# A helical minibinder against a ryegrass ubiquitin-like protein

An aspartate sits in a loop just past the end of a strand, with a glycine next in the chain. It is the landmark of this site on a ubiquitin-like domain-containing protein from Lolium multiflorum, the target of an 87-residue minibinder. All structures and outcomes here come from computation, and none has been measured in an experiment.

Target sequence: MSDRQRVKEEADDGLITIKVQDTDRFRVSYTMRKTDRLQALIDFYYARKPSVTRGSGRFLVDGARMQGWKTPADFNMEDGDEVDVFTDLVGGGGSTTACSMPEQPE

Starting binder: SRKRARRAAILAVLNRLIAKLSKAGSSGAEEVVEEERRIVPATAKNDPVFEDMQDSLDFITDTAKANGGKTSKVKSILEELRARLLA

Backbone model:
């Protein structure tokens, strides 16, 4: 008689959904914990838009540059908040030369 | 709230830069941005969103370098960021 299952612990209270929009009008939503590293969102964006070279994007929260090692809590993000992605620093011939590490060394 | 203060501070930086870029020479964007980086600490170092302003200036600096200091291209990108913040 062993009808008791082990209950897995889940932390639902920290979940927020973030709206990601890039300069090509591509939009996706990503749900994550406020305490998880934003690298997960960054990786998700590149997985959903493989035409963009990894590391070529700049991710912004309210115009502040976002780093993958930080968390949504570090930026005081809430459910429904937005992240802007600038994927080509428009008008730049040789556009990737100044967009250097360590923002996203995939 | 911190988010509202962050947005307002970064909009103020953008408005100053866009105005200065409108008056700058065709390749003067890096100099304009470097001047702003010196001004912001002097006027905002005690602001609770000072680090957010510096993070925004890091993006703007990258933008200016990526475009070879071309004023019209940098201004266009900053106007797009401003529009997103105002929406």
């Amino acid at each position: 008689m062993s009808d008791r299952q082990r209950v897995k612990e889940e932390a639902d209270d920290g979940l927020i959904t973030i709206k990601v929009q890039d300069t090509d009008r591509f939009r996706v939503s990503y749900t994550m914990r406020k305490t998880d590293r934003l690298q997960a969102l960054i990786d998700f964006y590149y997985a959903r838009k493989p035409s963009v070279t990894r590391g070529s994007g700049r991710f912004l929260v309210d115009g502040a540059r976002m780093q993958g090692w930080k968390t949504p809590a570090d930026f005081n993000m809430e459910d429904g908040d937005e992240v802007d992605v600038f994927t080509d620093l428009v008008g730049g011939g040789g556009s990737t030369t100044a967009c250097s590490m360590p923002e996203q060394p995939e | 709230s911190r988010k509202r203060a962050r947005r307002a501070a970064i909009l103020a930086v953008l408005n100053r830069l866009i105005a200065k870029l409108s008056k700058a020479g065709s390749s003067g964007a890096e100099e304009v941005v470097e001047e702003e980086r010196r001004i912001v600490p002097a006027t905002a170092k005690n602001d609770p969103v000072f680090e957010d302003m510096q993070d925004s200036l890091d993006f703007i600096t990258d933008t200016a370098k990526a475009n070879g200091g071309k004023t019209s291209k940098v201004k266009s990108i900053l106007e797009e960021l401003r529009a997103r913040l105002l929406a």

That aspartate is target D62, and in the starting model it forms salt bridges with R6 and R7 on binder helix 1. Helix 3 places D55 by target A64, R65 and K70, and F59 against a patch that includes target L60, F86 and L89. Helix 4 also meets target F86, through I77, E80, L81 and R84. The binder has its own D62, which pairs with target R58 and R65.

Each step is compared with the parent sequence, the best design up to that point. Changes always refer to the binder.

## The binder's periphery and the target's aspartate loop

Step 1 is T71A, and the variant is predicted to bind more tightly. Neither threonine nor alanine at this helix 4 position keeps a contact with the target. Elsewhere, binder N67 gains a hydrogen bond to the backbone of target G91, and binder L85 loses its contact with target G63. Alanine generally suits helices, so the benefit may be indirect. T71A is carried forward.

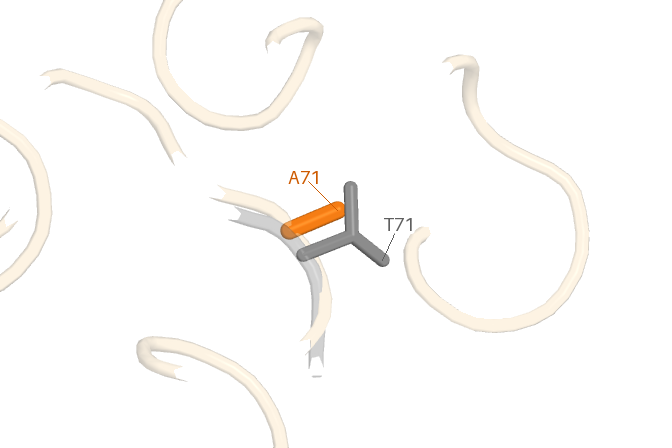
T71A, with the old side chain gray and the new one orange; target residues, blue in the close-ups, are too distant to appear here. These views use one predicted model apiece and draw its polar contacts as dashes; the text counts only contacts that most of the models share.

Step 2 makes I10T, and the modelled interface deteriorates sharply. The helix 1 isoleucine rests against target G63 and A64, whereas threonine only grazes target D62 and G63. Binder R6 also loses its packing against target D62, binder D62 its salt bridge with target R58, and binder A66 its contact with target L89. A polar hydroxyl probably suits this spot less well than a hydrocarbon group.

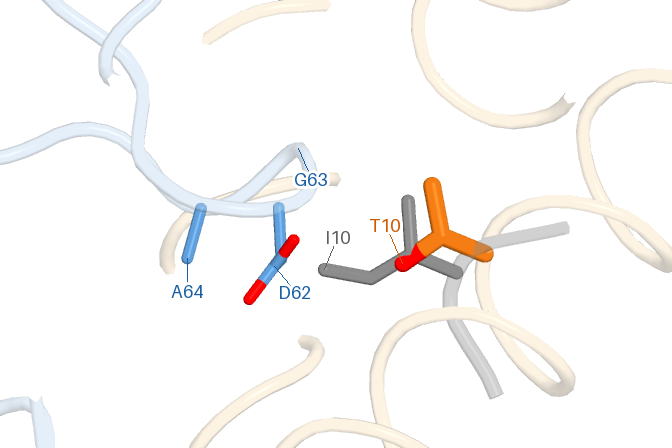
I10T beside target D62, G63 and A64.

## The binder's arginines and the target's hydrophobic patch

Step 3, R6V+F59L, is predicted to bind far more weakly. In the parent sequence, R6 lies against target D62, forms a salt bridge with it and donates a hydrogen bond to the backbone of target F75. Binder F59 nestles among target R58, L60, F86 and L89. The variant cannot be placed reliably, so its contacts are unknown. Valine lacks arginine's charge and reach, and leucine lacks the broad ring; either loss could matter.

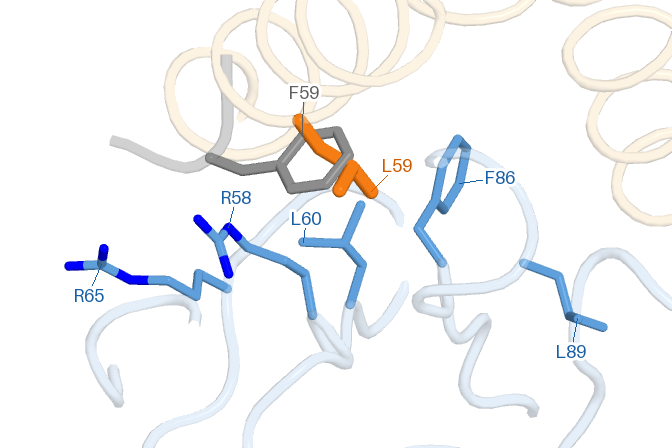
F59L with target R58, L60, R65, F86 and L89.

With D62W+R84N in step 4, the modelled interface deteriorates greatly. Binder D62 had paired with target R58 and R65. Binder R84, on helix 4, had formed a salt bridge with target D84, leaned on target F86 and hydrogen-bonded to the backbone of target D22. No dependable arrangement emerges for the variant. Removing complementary charges from two helices is a plausible cause, though the two effects cannot be separated.

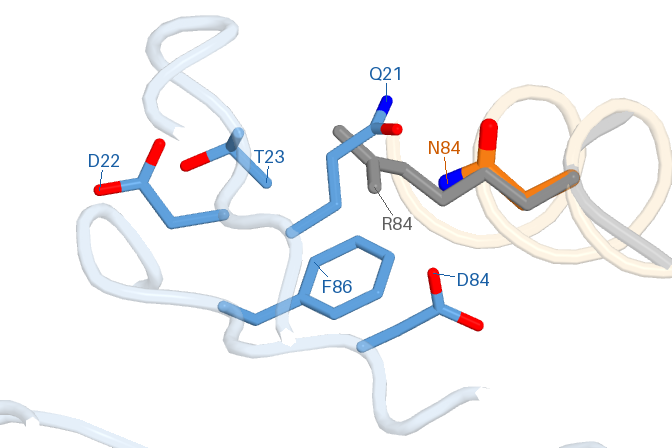
R84N, with the variant laid onto the earlier design's pose, near target Q21, D22, T23, D84 and F86.

Step 5 tries R6M alone, and predicted binding is much weaker. Methionine is long and flexible, but it cannot reproduce the salt bridge to target D62 or the hydrogen bond to the backbone of target F75. The binder's position on the target again becomes uncertain. This single change suggests that helix 1 depends on arginine's charged tip, and that length alone is insufficient.

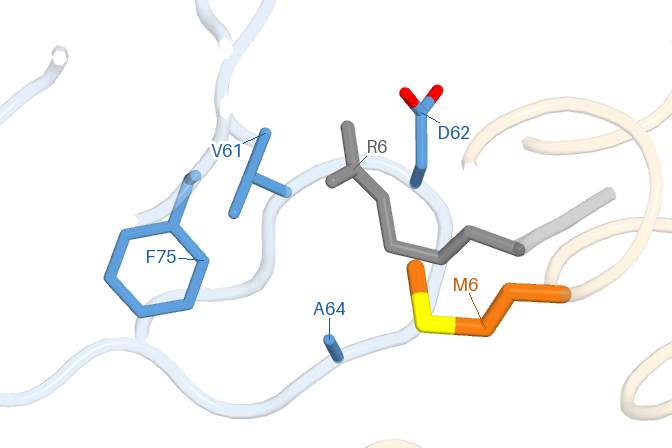
R6M among target V61, D62, A64 and F75.

## Binder loops and the surface around target G63 and A64

Step 6 introduces D47S, and the modelled interface improves. This binder loop position has no lasting contact with the target before or after, so the contacts do not explain the gain. D47S joins the parent sequence.

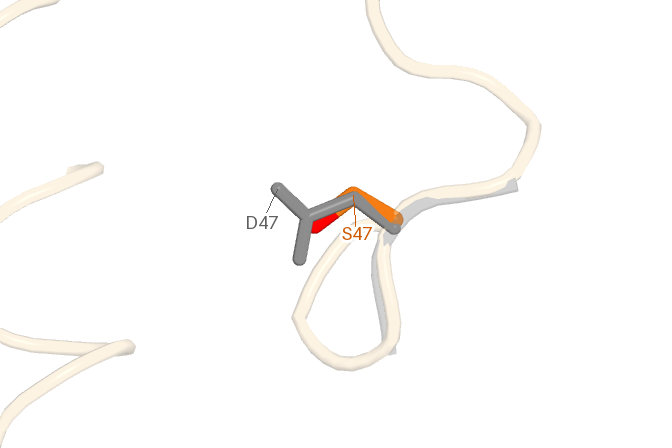
D47S, with no target residue near enough to draw.

Step 7 combines I10V+D55L, which is predicted to bind more tightly. Binder V10 still touches target G63 but no longer reaches A64. On helix 3, L55 keeps the aspartate's contacts with target A64 and R65, adds packing against target F75, and forms a backbone-to-backbone hydrogen bond with target R65. The salt bridge to target K70 passes from binder D55 to binder E51.

Extra nonpolar contact with the lysine still paired is a reasonable explanation, but neither change is tested alone. Both are carried forward.

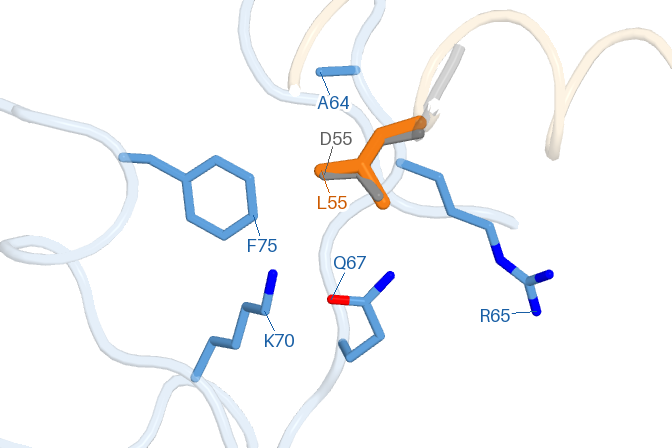
D55L facing target A64, R65, Q67, K70 and F75.

In step 8, V10F makes the modelled interface much worse. Phenylalanine touches target G63 as valine does, but binder L81 loses its contact with that glycine. Having no side chain, glycine lets helices approach closely, and a large ring may disturb that fit. Together with the threonine result, this suggests that position 10 prefers a modest aliphatic side chain.

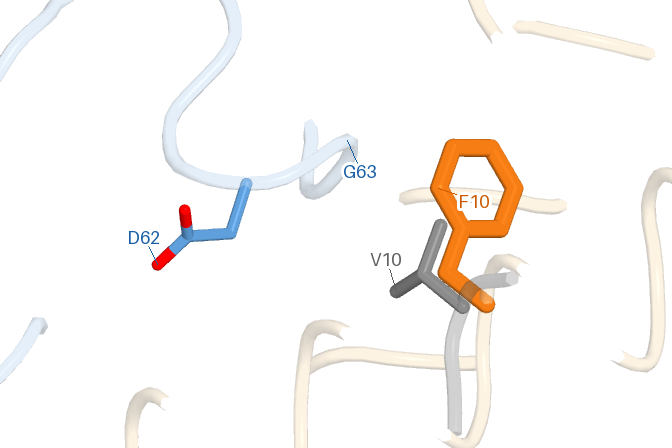
V10F next to target D62 and G63.

Step 9, K70N, leaves predicted binding about the same. This is the binder's K70, in a loop, and neither it nor the asparagine engages the target steadily. The parent sequence keeps lysine.

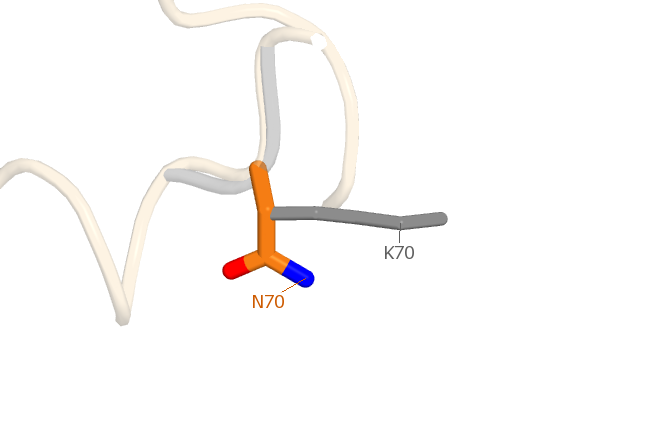
K70N, with the old binder laid onto the new pose and no target residue within drawing range.

Step 10 is D52W, and the variant is predicted to bind far more weakly. The helix 3 aspartate only brushes target A64 and F75, yet with tryptophan there is no trustworthy model of the complex. The large ring may not fit so near the target loop, since a residue with little contact can still have little room.

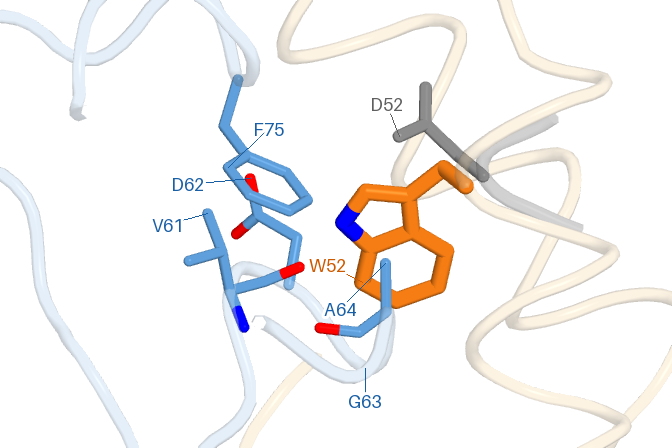
D52W, with the variant laid onto the earlier design's pose, by target V61, D62, G63, A64 and F75.

For L81M in step 11, the modelled interface is essentially as good as before. The helix 4 leucine contacts target L60, G63 and F86, and methionine retains L60 and F86. Covering those hydrophobic side chains appears to be enough here. The change is not adopted.

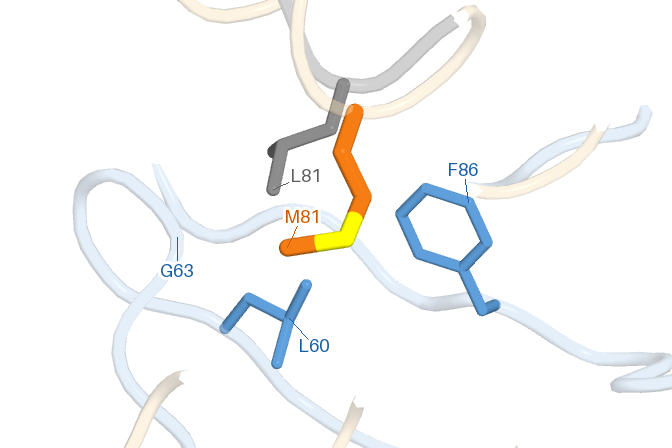
L81M against target L60, G63 and F86.

Step 12 makes L55M, with no appreciable shift in predicted binding. Methionine reproduces leucine's packing against target A64, R65 and F75, along with the backbone hydrogen bond to R65. The surface seems to accept either nonpolar shape, and leucine stays.

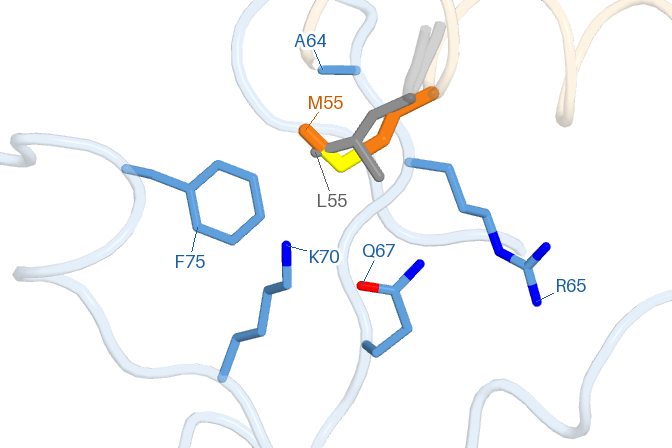
L55M with target A64, R65, Q67, K70 and F75.

Step 13, R7K+S56A, is predicted to bind about as tightly as the parent sequence. Binder R7's salt bridge with target D62 gives way to a faint lysine contact. Binder A56 cannot make serine's hydrogen bond to the backbone of target G63 and only skims the loop. The binder also loses the E51 salt bridge to target K70, and both F59's packing and N67's hydrogen bond at target L89. These interactions appear dispensable in this setting, in contrast to those of R6. Neither change is kept.

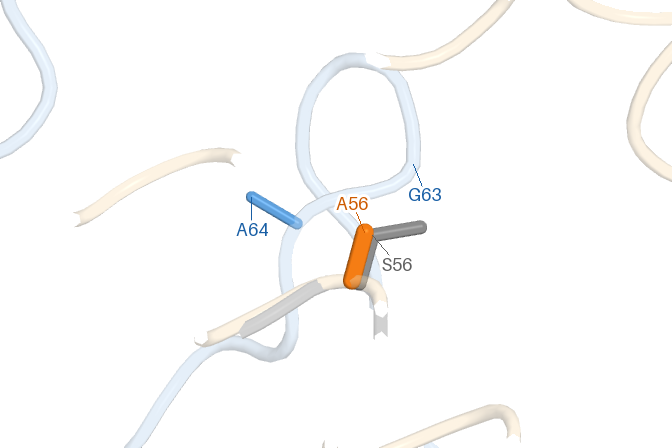
S56A beside target G63 and A64.

## Helix 3 and the stretch from target R58 to V90

Step 14 pairs L55Q+F59W, and the modelled interface deteriorates markedly. Binder Q55 still meets target A64 and R65 but loses target F75 and the backbone hydrogen bond. Binder W59 keeps target R58, L60 and F86 while trading L89 for R65. Binder A66 and N67 also let go of target L89, and binder D62 of target R58. Polarity at 55, bulk at 59, or both may unseat helix 3.

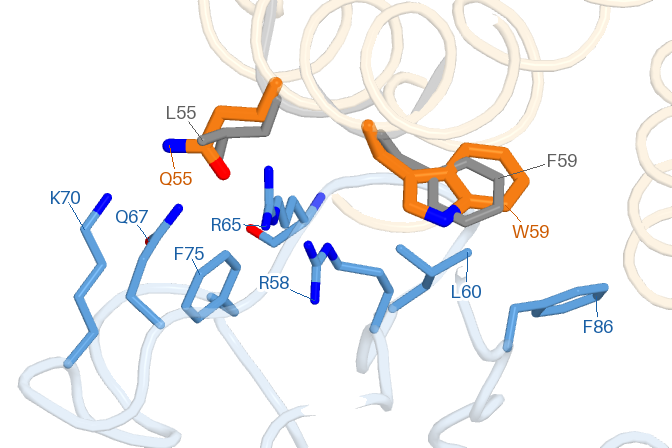
L55Q+F59W with target R58, L60, R65, Q67, K70, F75 and F86.

In step 15, A66I has little effect on predicted binding. Alanine on helix 3 touches target L89, and isoleucine extends to target V90 as well. The added contact brings no evident benefit, perhaps because this target loop is flexible. The parent sequence retains alanine.

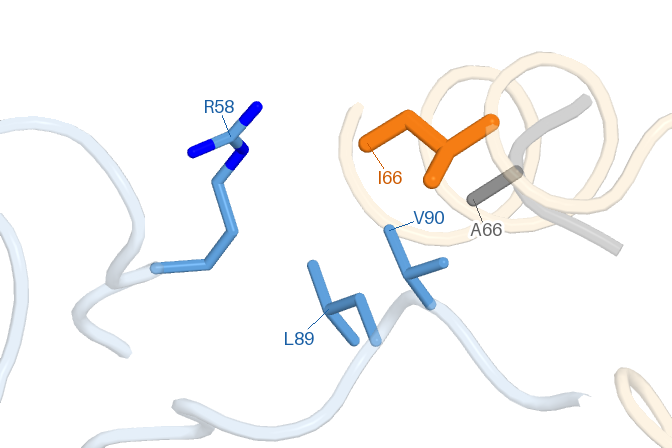
A66I near target R58, L89 and V90.

Step 16 tests R6Q+F59K, and binding is predicted to be much weaker. The model finds no convincing placement for the variant. Glutamine lacks the charge that binder R6 offers target D62. Lysine replaces the ring that covered target L60, F86 and L89, and would bring a positive charge near target R58. Both changes look unfavorable, but their shares are unknown.

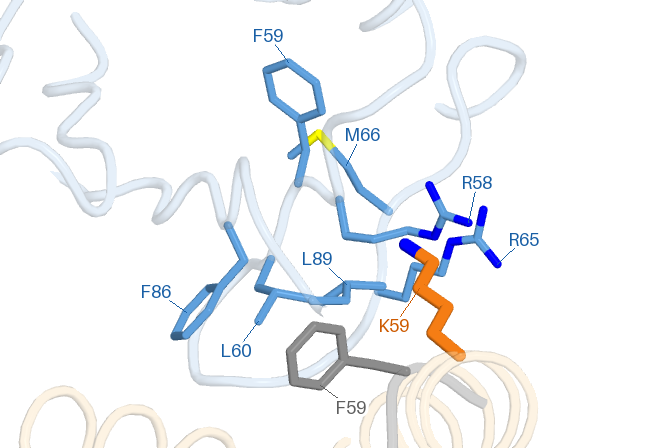
Binder F59K, with the variant laid onto the earlier design's pose, among target residues including R58, L60, R65, F86 and L89.

## The whole interface

The best design comes from step 7 and carries I10V+D47S+D55L+T71A. It is predicted to bind far more tightly than the starting binder, and its interface is modelled with confidence.

Final binder: SRKRARRAAVLAVLNRLIAKLSKAGSSGAEEVVEEERRIVPATAKNSPVFEDMQLSLDFITDTAKANGGKASKVKSILEELRARLLA

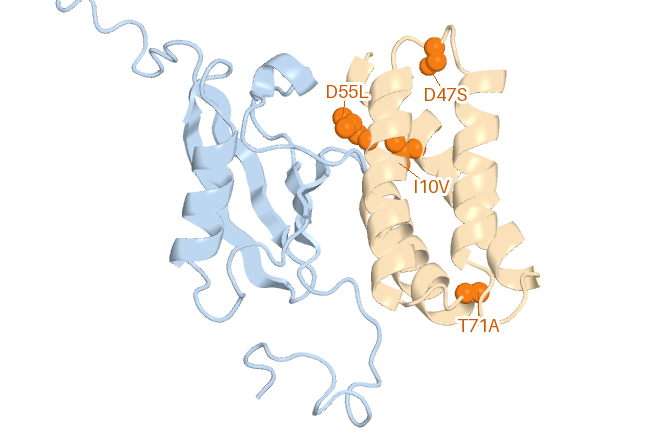
The final complex, with the target pale blue, the binder pale orange and the side chains that differ from the start as orange spheres.

At the target's aspartate loop, the predictions favor arginine at binder position 6, reaching both target D62 and the backbone of F75. Position 10 suits valine or isoleucine against target G63. Position 55 takes leucine or methionine over target A64, R65 and F75, with binder E51 available to pair with target K70.

Over the hydrophobic patch, the favored design has phenylalanine at binder position 59 and leucine at 81, where methionine also serves. Binder D62 and R84 supply matching charges for the target's arginines and its D84. The support for binder F59, D62 and R84 comes only from paired changes. Away from direct contact, the predictions prefer binder S47 and A71, for reasons that remain uncertain.

The models argue against removing the charge at binder position 6, placing a polar or aromatic residue at 10, or putting a bulky ring at 52. They are more permissive at positions 7, 56, 66 and 70, where the changes tried leave predicted binding about the same.